# Reading the interface of a minibinder for a bacterial acetyltransferase

The target was a bacterial protein of the GNAT acetyltransferase family: MTSPEIQISSDKAKLNIDFIHAELACKYWSIGIPRSIVETAIAHSLCFGVYLNESQIGFARVTSDVATFAYLSDVFILDQYQGQGYAKRLISEIQAHPQLQGLRRWMLMTQDAHSLYTQFGFKALAHPERAMEKNQPNIYQKQ

The starting binder was an 80-residue design with two helices: LTLVERLERRLARLDAEAGRLTAQFTRVYVAGSEAPESEGRRKAALAREFWRLNRERNRVNRRDKRTRRQLRRARRAAAQ

Here is the predicted structure of the unmutated complex.
Amino acid sequence: MTSPEIQISSDKAKLNIDFIHAELACKYWSIGIPRSIVETAIAHSLCFGVYLNESQIGFARVTSDVATFAYLSDVFILDQYQGQGYAKRLISEIQAHPQLQGLRRWMLMTQDAHSLYTQFGFKALAHPERAMEKNQPNIYQKQ
Amino acid sequence: LTLVERLERRLARLDAEAGRLTAQFTRVYVAGSEAPESEGRRKAALAREFWRLNRERNRVNRRDKRTRRQLRRARRAAAQ
Repeated sequence: MTSPEIQISSDKAKLNIDFIHAELACKYWSIGIPRSIVETAIAHSLCFGVYLNESQIGFARVTSDVATFAYLSDVFILDQYQGQGYAKRLISEIQAHPQLQGLRRWMLMTQDAHSLYTQFGFKALAHPERAMEKNQPNIYQKQ
Repeated sequence: LTLVERLERRLARLDAEAGRLTAQFTRVYVAGSEAPESEGRRKAALAREFWRLNRERNRVNRRDKRTRRQLRRARRAAAQ
């Protein structure tokens, strides 16, 4: 007898939007994100759900033109399932996705997961002086 | 019960509690986001409950992580 395994799927019909919305609303990078913004972001991205026993336990979103560039964002696994290799499997599945092959550049921002992404060839910017951003912190929170 | 079996039961209880909190947390957040702007007091109460449930879930998850470490140690000891 084998235990049920996680499944990772890019089928948007399987996504639990209520769950994703609530989880993102408490993440440091998206506190207070409106549901309509989550829905719009999902509609215009490749999305990956992580499932255990038919329940969603994780998510990732890739903003991409599927030709030259991908930005990996909104990656999470529920805390009680962390430390079991599930995030590594999620990134592996994303990197293997047929529509995301041959890209010139992948990017992401991470506060504390550098050791995970290094395993997939991500490195600190070789030329950080060439990177610029226009950041609107707290955009979903009224001041 | 062996130490391994006690820890396995505790972990199962903690995982179930975390699952219930996640479902409750999600329902509360959705209710607050769907409530009309004219119901400001209700939206504020749901927001407070959302953050309370988030804190409670974090507490359960810290206990879960500690229990998993204890179980790994107990399993290694039992295998020797």

The site had two parts. One was a target helix running through Asp18, Phe19, His21, Ala22, Glu23, Ala25 and Cys26, which offered a largely nonpolar surface bordered by acids. The other was a more polar stretch from Leu78 to Gln84, centred on Gln80 and Tyr81. Both binder helices reached both parts.

Each mutant was made from the best design so far and compared with it, and its substitutions were kept only if it came out ahead. All structures and outcomes here reflect how a structure prediction model saw the interface, not laboratory measurements.

## Gln80 and the target helix

Asp64Gln, in the binder's second helix, was predicted to be harmful. The aspartate had only grazed the target's Gln80, whereas glutamine settled against it, and binder Ala18 lost its own contact with that residue. The longer side chain may have gained its contact at the expense of the first helix.

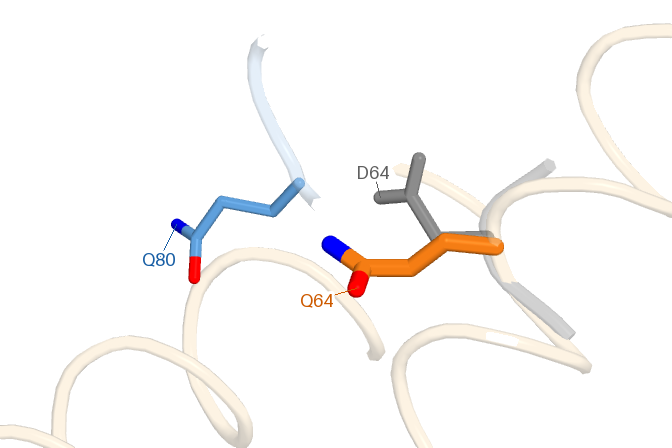
Asp64Gln beside target Gln80, with the old side chain in gray, the new one in orange and the target in blue. In every panel, a dashed line is a polar contact in that particular model; some don't hold up in repeat predictions, and the text doesn't count them.

Phe25Leu and Val30Leu, both in the first helix, made the design far less likely to bind, by the model. Phe25 had lain across the target's Ala22, Glu23 and Cys26, and Val30 had rested against target Asp18. The mutant could not be placed with confidence. Both positions stayed hydrophobic, which suggested a problem of shape, though either leucine could have been responsible.

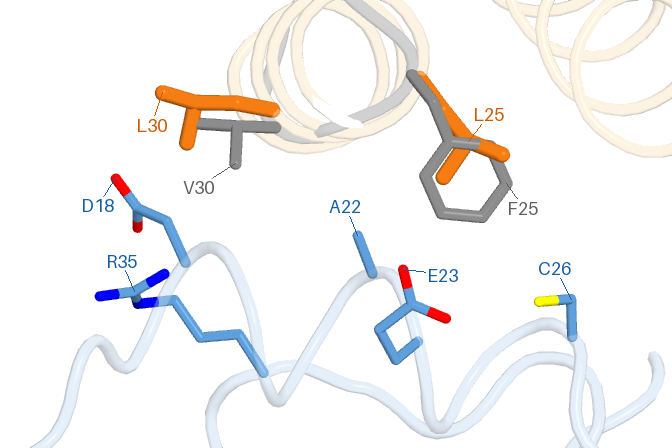
Phe25Leu and Val30Leu with target Asp18, Ala22, Glu23, Cys26 and Arg35.

The pair Ala18Leu and Asp64Ser was predicted to be harmless, with no gain either. Leucine leaned on target Gln80 as alanine had, while serine made no lasting contact. Binder Asn61 picked up a hydrogen bond to the Gln80 backbone, but the starting design remained the best so far.

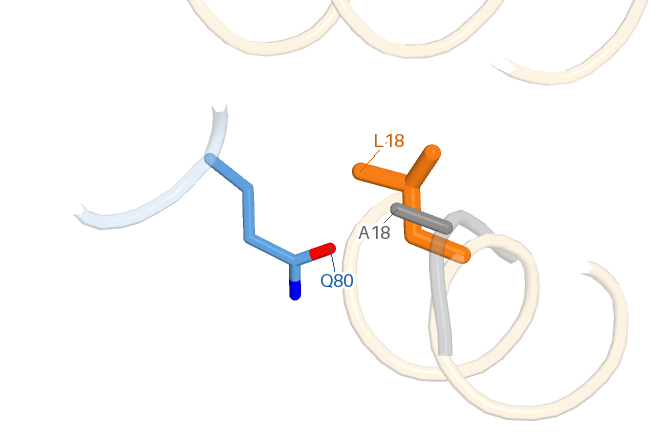
Ala18Leu next to target Gln80.

Gly19Asp with Val30Lys, on the first helix, was predicted to be helpful. Glycine had hardly reached the target, but aspartate formed hydrogen bonds to its Gln80 and Tyr81. Lysine kept valine's contact with target Asp18 and added a salt bridge, and binder Asp64 drew closer to Gln80. Each new side chain had a polar partner, so either could have supplied the gain. Both were carried forward.

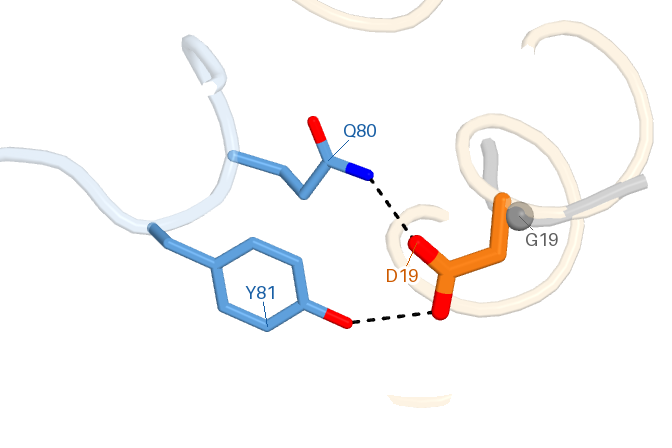
Gly19Asp with target Gln80 and Tyr81.

With Tyr29Gln and Asn54Leu, one on each helix, the model judged binding far less likely. The tyrosine had covered the target's His21, Ala22 and Ala25, and Asn54 had touched its Cys26. Alanines leave a shallow surface that suits a broad ring, so losing the tyrosine was a plausible cause. No reliable complex emerged, however, and the leucine may also have contributed.

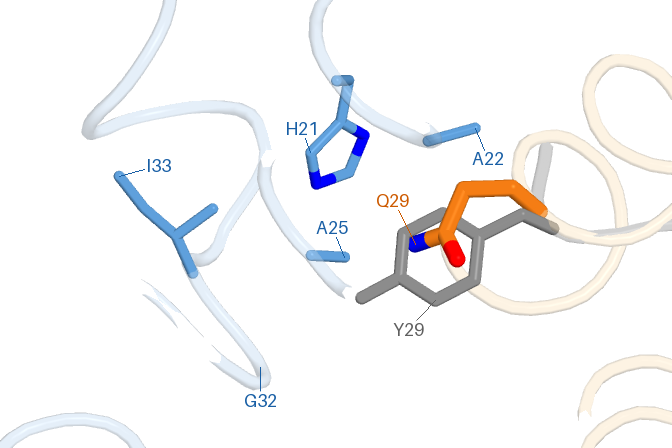
Tyr29Gln laid onto the earlier design's pose, near target His21, Ala22 and Ala25.

Asp15Asn, in the first helix, left the predicted chance of binding about where it was. Aspartate had rested against target Gln80, and the similarly sized asparagine only brushed it. The negative charge at this position therefore seemed dispensable.

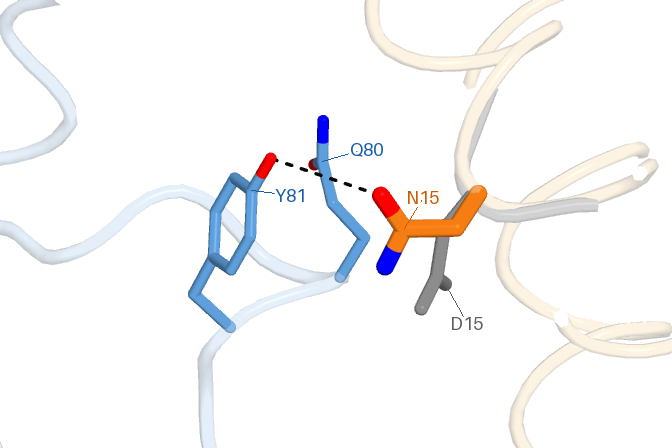
Asp15Asn near target Gln80 and Tyr81.

## Cys26, the acids and the polar stretch

Combining Asn54Tyr and Asn61His on the second helix was predicted to be very harmful. These asparagines had met the target's Cys26 and Asp79, respectively, and the mutant had no dependable binding position. Rigid rings may have been too bulky where small amides had fitted, although the two effects could not be separated.

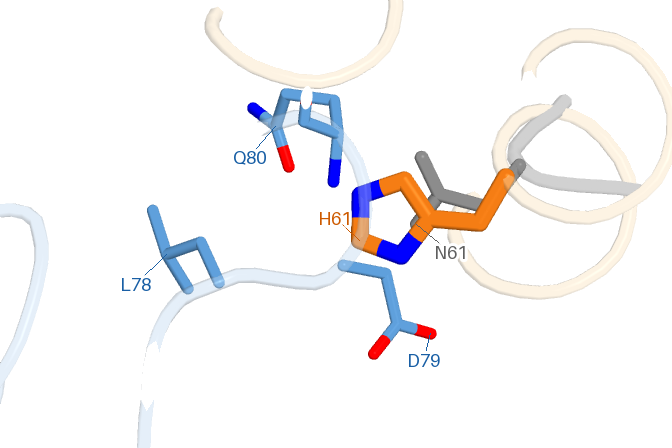
Asn61His laid onto the earlier design's pose, with target Leu78, Asp79 and Gln80.

A mutant carrying Lys30Arg and Asn61Val was less likely to bind, by the model. Arginine preserved the salt bridge to target Asp18 but brought its positive charge near the target's Arg35. Valine kept the contact with target Asp79 and also reached Gln80, while binder Asn54 came away from Cys26. Repulsion between the arginines could explain the decline, as could the loss of a polar group at binder position 61.

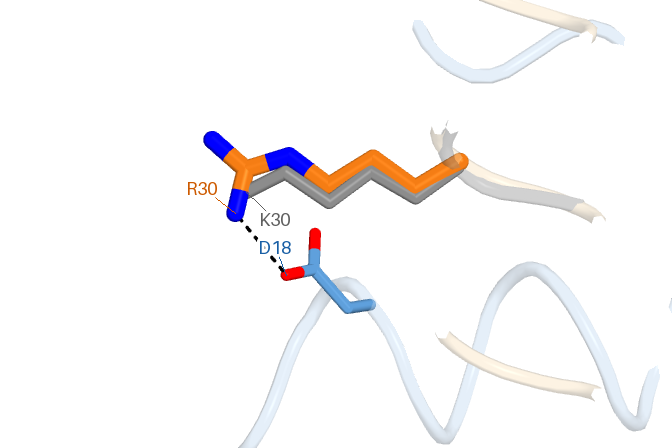
Lys30Arg beside target Asp18.

Phe25Met and Trp51Arg together came out as harmless in the prediction. Methionine only skimmed target Ala22, giving up the ring's wider coverage, and arginine did not keep tryptophan's hold on target Cys26. Binder Asn54 also left Cys26. New contacts from binder Thr26 to target Phe19 and from binder Asn61 to target Gln80 may have compensated. Neither aromatic ring appeared essential.

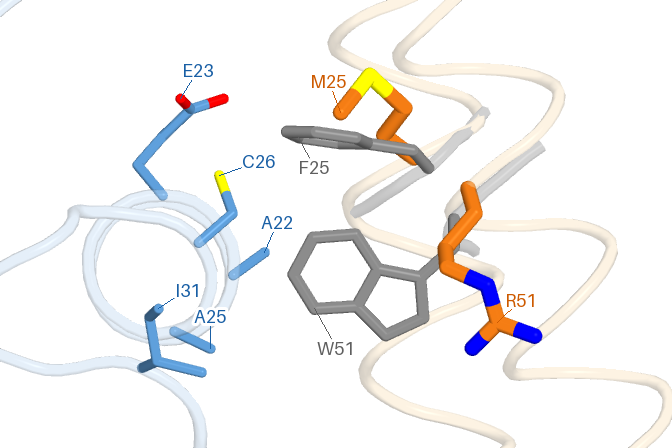
Phe25Met and Trp51Arg with target Ala22, Glu23, Ala25, Cys26 and Ile31.

Turning two acids into amides, through Asp15Asn and Asp64Asn, made binding neither more nor less likely in the model. Both positions lay against target Gln80 before and after. Since Asp15Asn had been neutral alone, the charge at binder position 64 probably mattered little as well.

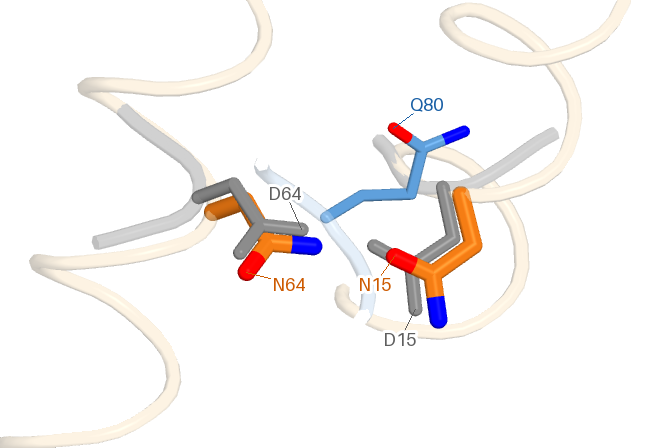
Asp64Asn and Asp15Asn around target Gln80.

Asp15Glu with Asp19Ala was predicted to be harmful. Alanine could not make the hydrogen bonds that Asp19 had formed with the target's Gln80 and Tyr81. The longer glutamate scarcely met Gln80, and binder Asp64 loosened from it too. The missing hydrogen bonds were the simplest explanation, though the glutamate could have shared the blame.

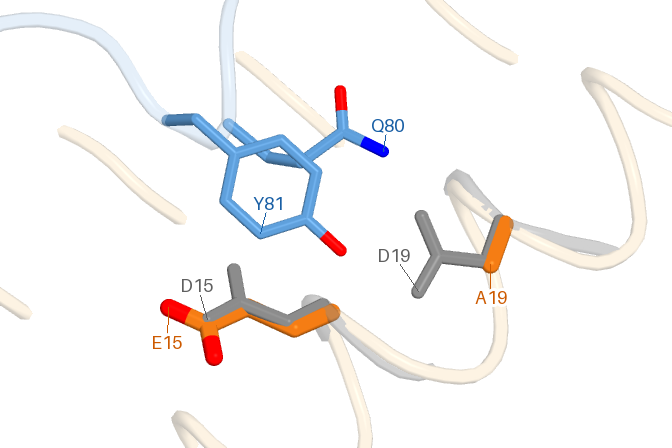
Asp19Ala and Asp15Glu with target Gln80 and Tyr81.

By the model, Ala18Asn and Asn61Arg made binding much less likely. Binder Ala18 had sat against target Gln80 and binder Asn61 against target Asp79, so the substitutions enlarged side chains facing the same stretch from different helices. Crowding was possible, but there was no trustworthy structure in which to check it.

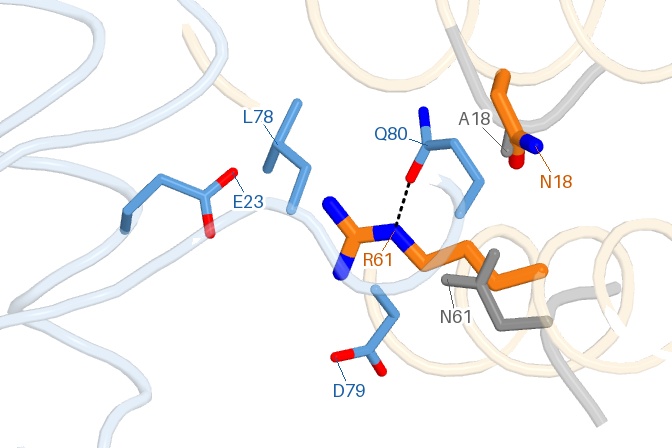
Asn61Arg and Ala18Asn with target Glu23, Leu78, Asp79 and Gln80.

The single substitution Arg57Glu, in the second helix, was predicted to be severely harmful. Arginine had formed a salt bridge with target Glu23, and after the charge reversal the model could no longer settle on a complex. An attraction had presumably become a repulsion between acids. With nothing else changed, the loss could be traced to this position.

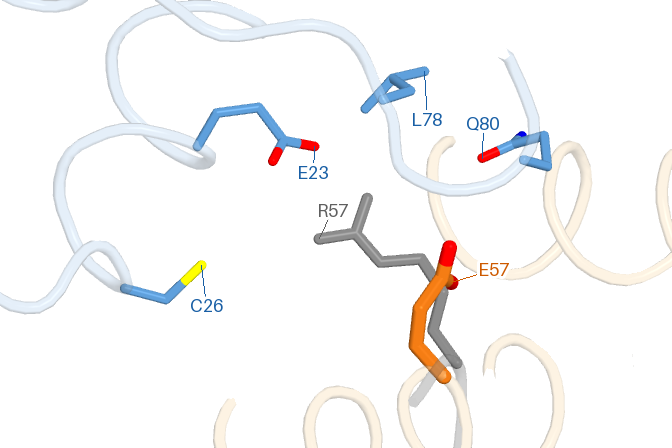
Arg57Glu laid onto the earlier design's pose, with target Glu23, Cys26, Leu78 and Gln80.

Asn54Gln, about a turn away on the same helix, was harmless by the model's estimate. Lengthening the amide side chain by one carbon reduced its contact with target Cys26 to a light touch. That contact apparently contributed little.

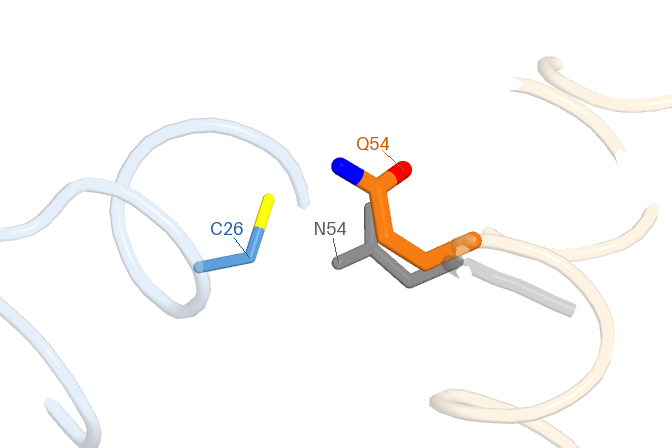
Asn54Gln beside target Cys26.

The mutant with Thr26Leu and Phe50Ala was computed to be less likely to bind. Binder position 26 shifted from target Asp18 to Phe19, and alanine fell short of the target's Ala22 and Cys26, which Phe50 had covered. The losses spread: binder Thr22, Phe25 and Asp64 slipped from target Phe19, Glu23 and Gln80, respectively. Adding bulk on one helix while removing it from the other may have changed how the binder sat.

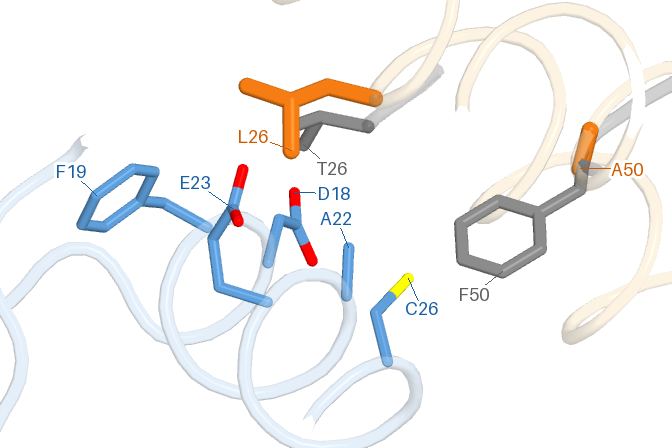
Thr26Leu and Phe50Ala with target Asp18, Phe19, Ala22, Glu23 and Cys26.

## Around Gln80, Tyr81 and Gln84

Asp15Ile was predicted to be helpful. Where aspartate had met only target Gln80, isoleucine lay against Tyr81 as well. Binder Thr22 gained a contact with target Leu78, while binder Asp64 eased away from Gln80. Removing the charge with asparagine had made no difference, so the benefit probably came from placing a nonpolar side chain against the tyrosine. Ile15 joined Asp19 and Lys30 in the best design so far.

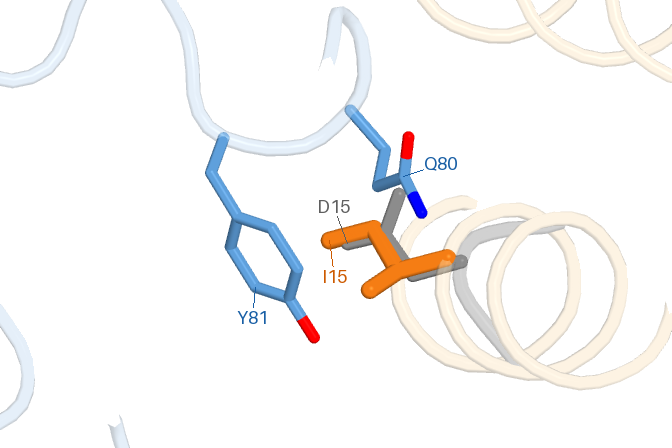
Asp15Ile with target Gln80 and Tyr81.

Leu1Met with Ile15Val was about as likely to bind, by the model. The binder's first residue had no stable contact with the target in either form. Valine reached target Gln80 and Tyr81 just as isoleucine had, suggesting that a smaller branched hydrophobic residue could do the same job. Ile15 stayed.

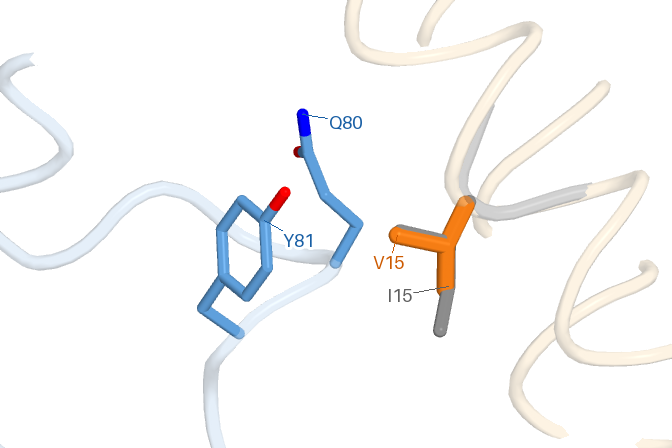
Ile15Val next to target Gln80 and Tyr81.

On the second helix, Asp64Asn and Arg68His were predicted to be harmless. Position 64 remained at the fringe of target Gln80. Histidine lost arginine's hydrogen bond to the Gln80 backbone and only grazed target Gln84, but binder Asn61 moved against Gln80 and hydrogen-bonded to it. One bond may have stood in for the other.

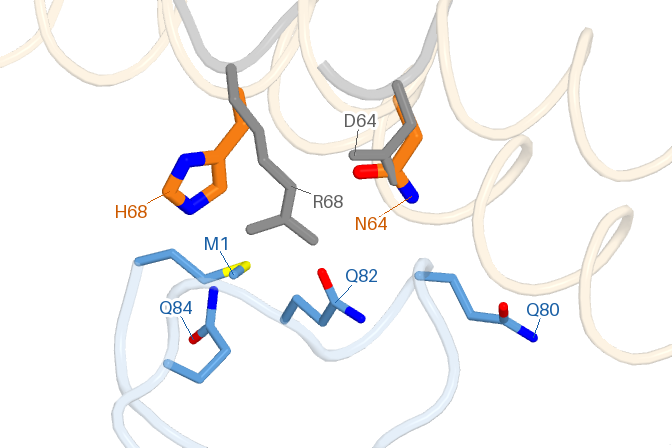
Arg68His and Asp64Asn with target Gln80, Gln82 and Gln84.

Phe25Met paired with Asp64Val made the design more likely to bind, by the model, and both were kept. Their own contacts did not explain why: methionine traded the ring's packing against target Ala22 and Glu23 for a faint touch on Ala22, and valine, like aspartate, only brushed target Gln80. Elsewhere, binder Thr22 and Asn61 gained hydrogen bonds to Gln80, with Asn61 also bonding to its backbone. The binder may have settled a little differently, but neither substitution could be credited alone.

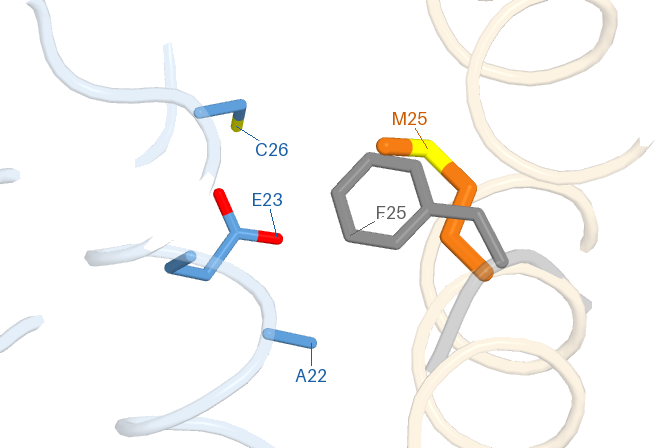
Phe25Met with target Ala22, Glu23 and Cys26.

## The whole interface

The best design overall carried Asp15Ile, Gly19Asp, Phe25Met, Val30Lys and Asp64Val: LTLVERLERRLARLIAEADRLTAQMTRVYKAGSEAPESEGRRKAALAREFWRLNRERNRVNRRVKRTRRQLRRARRAAAQ

By the model, it was far more likely to bind than the starting design, and its interface was predicted with confidence.

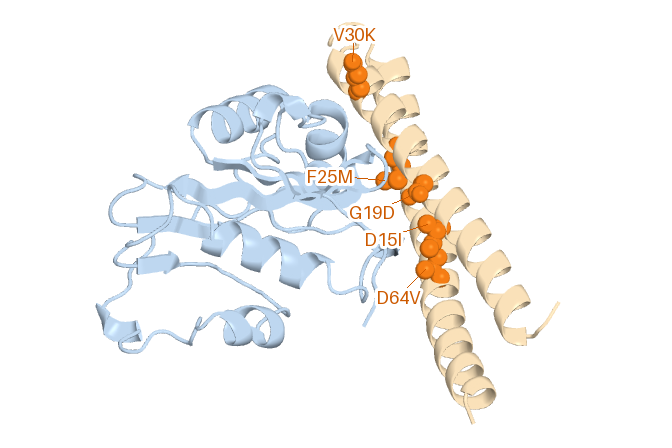
The final complex, with the target in pale blue, the binder in pale orange and the side chains that differ from the start as orange spheres.

Along the target helix, the predictions favored positive charges facing the acids and aromatic cover for the nonpolar surface. Binder Arg57, paired with target Glu23, had the most direct support, and binder Lys30 made a similar bridge to target Asp18. Binder Tyr29 lay over the target's His21, Ala22 and Ala25, binder Phe50 over its Ala22 and Cys26, and binder Thr22 and Thr26 met its Phe19. The rings at binder positions 25 and 51 were replaceable.

Around target Gln80 and Tyr81, the predictions favored a branched hydrophobic residue at binder position 15, either isoleucine or valine, alongside compact hydrogen-bonding side chains: Asp19, Thr22 and Asn61. Binder Arg68 added bonds to target Gln80 and Gln84, although a mutant with histidine there held level. Binder position 64 did not need a charge and accepted several short side chains, but the longer glutamine was disfavored.

The clearest thing to avoid was an acid at binder position 57. The predictions also went against mutants that removed Asp19, Tyr29 or Phe50, put leucine or arginine at position 30, or replaced Asn61 with histidine, valine or arginine. Each of those came with a second substitution, so they are weaker guides than the charge reversal opposite the target's Glu23.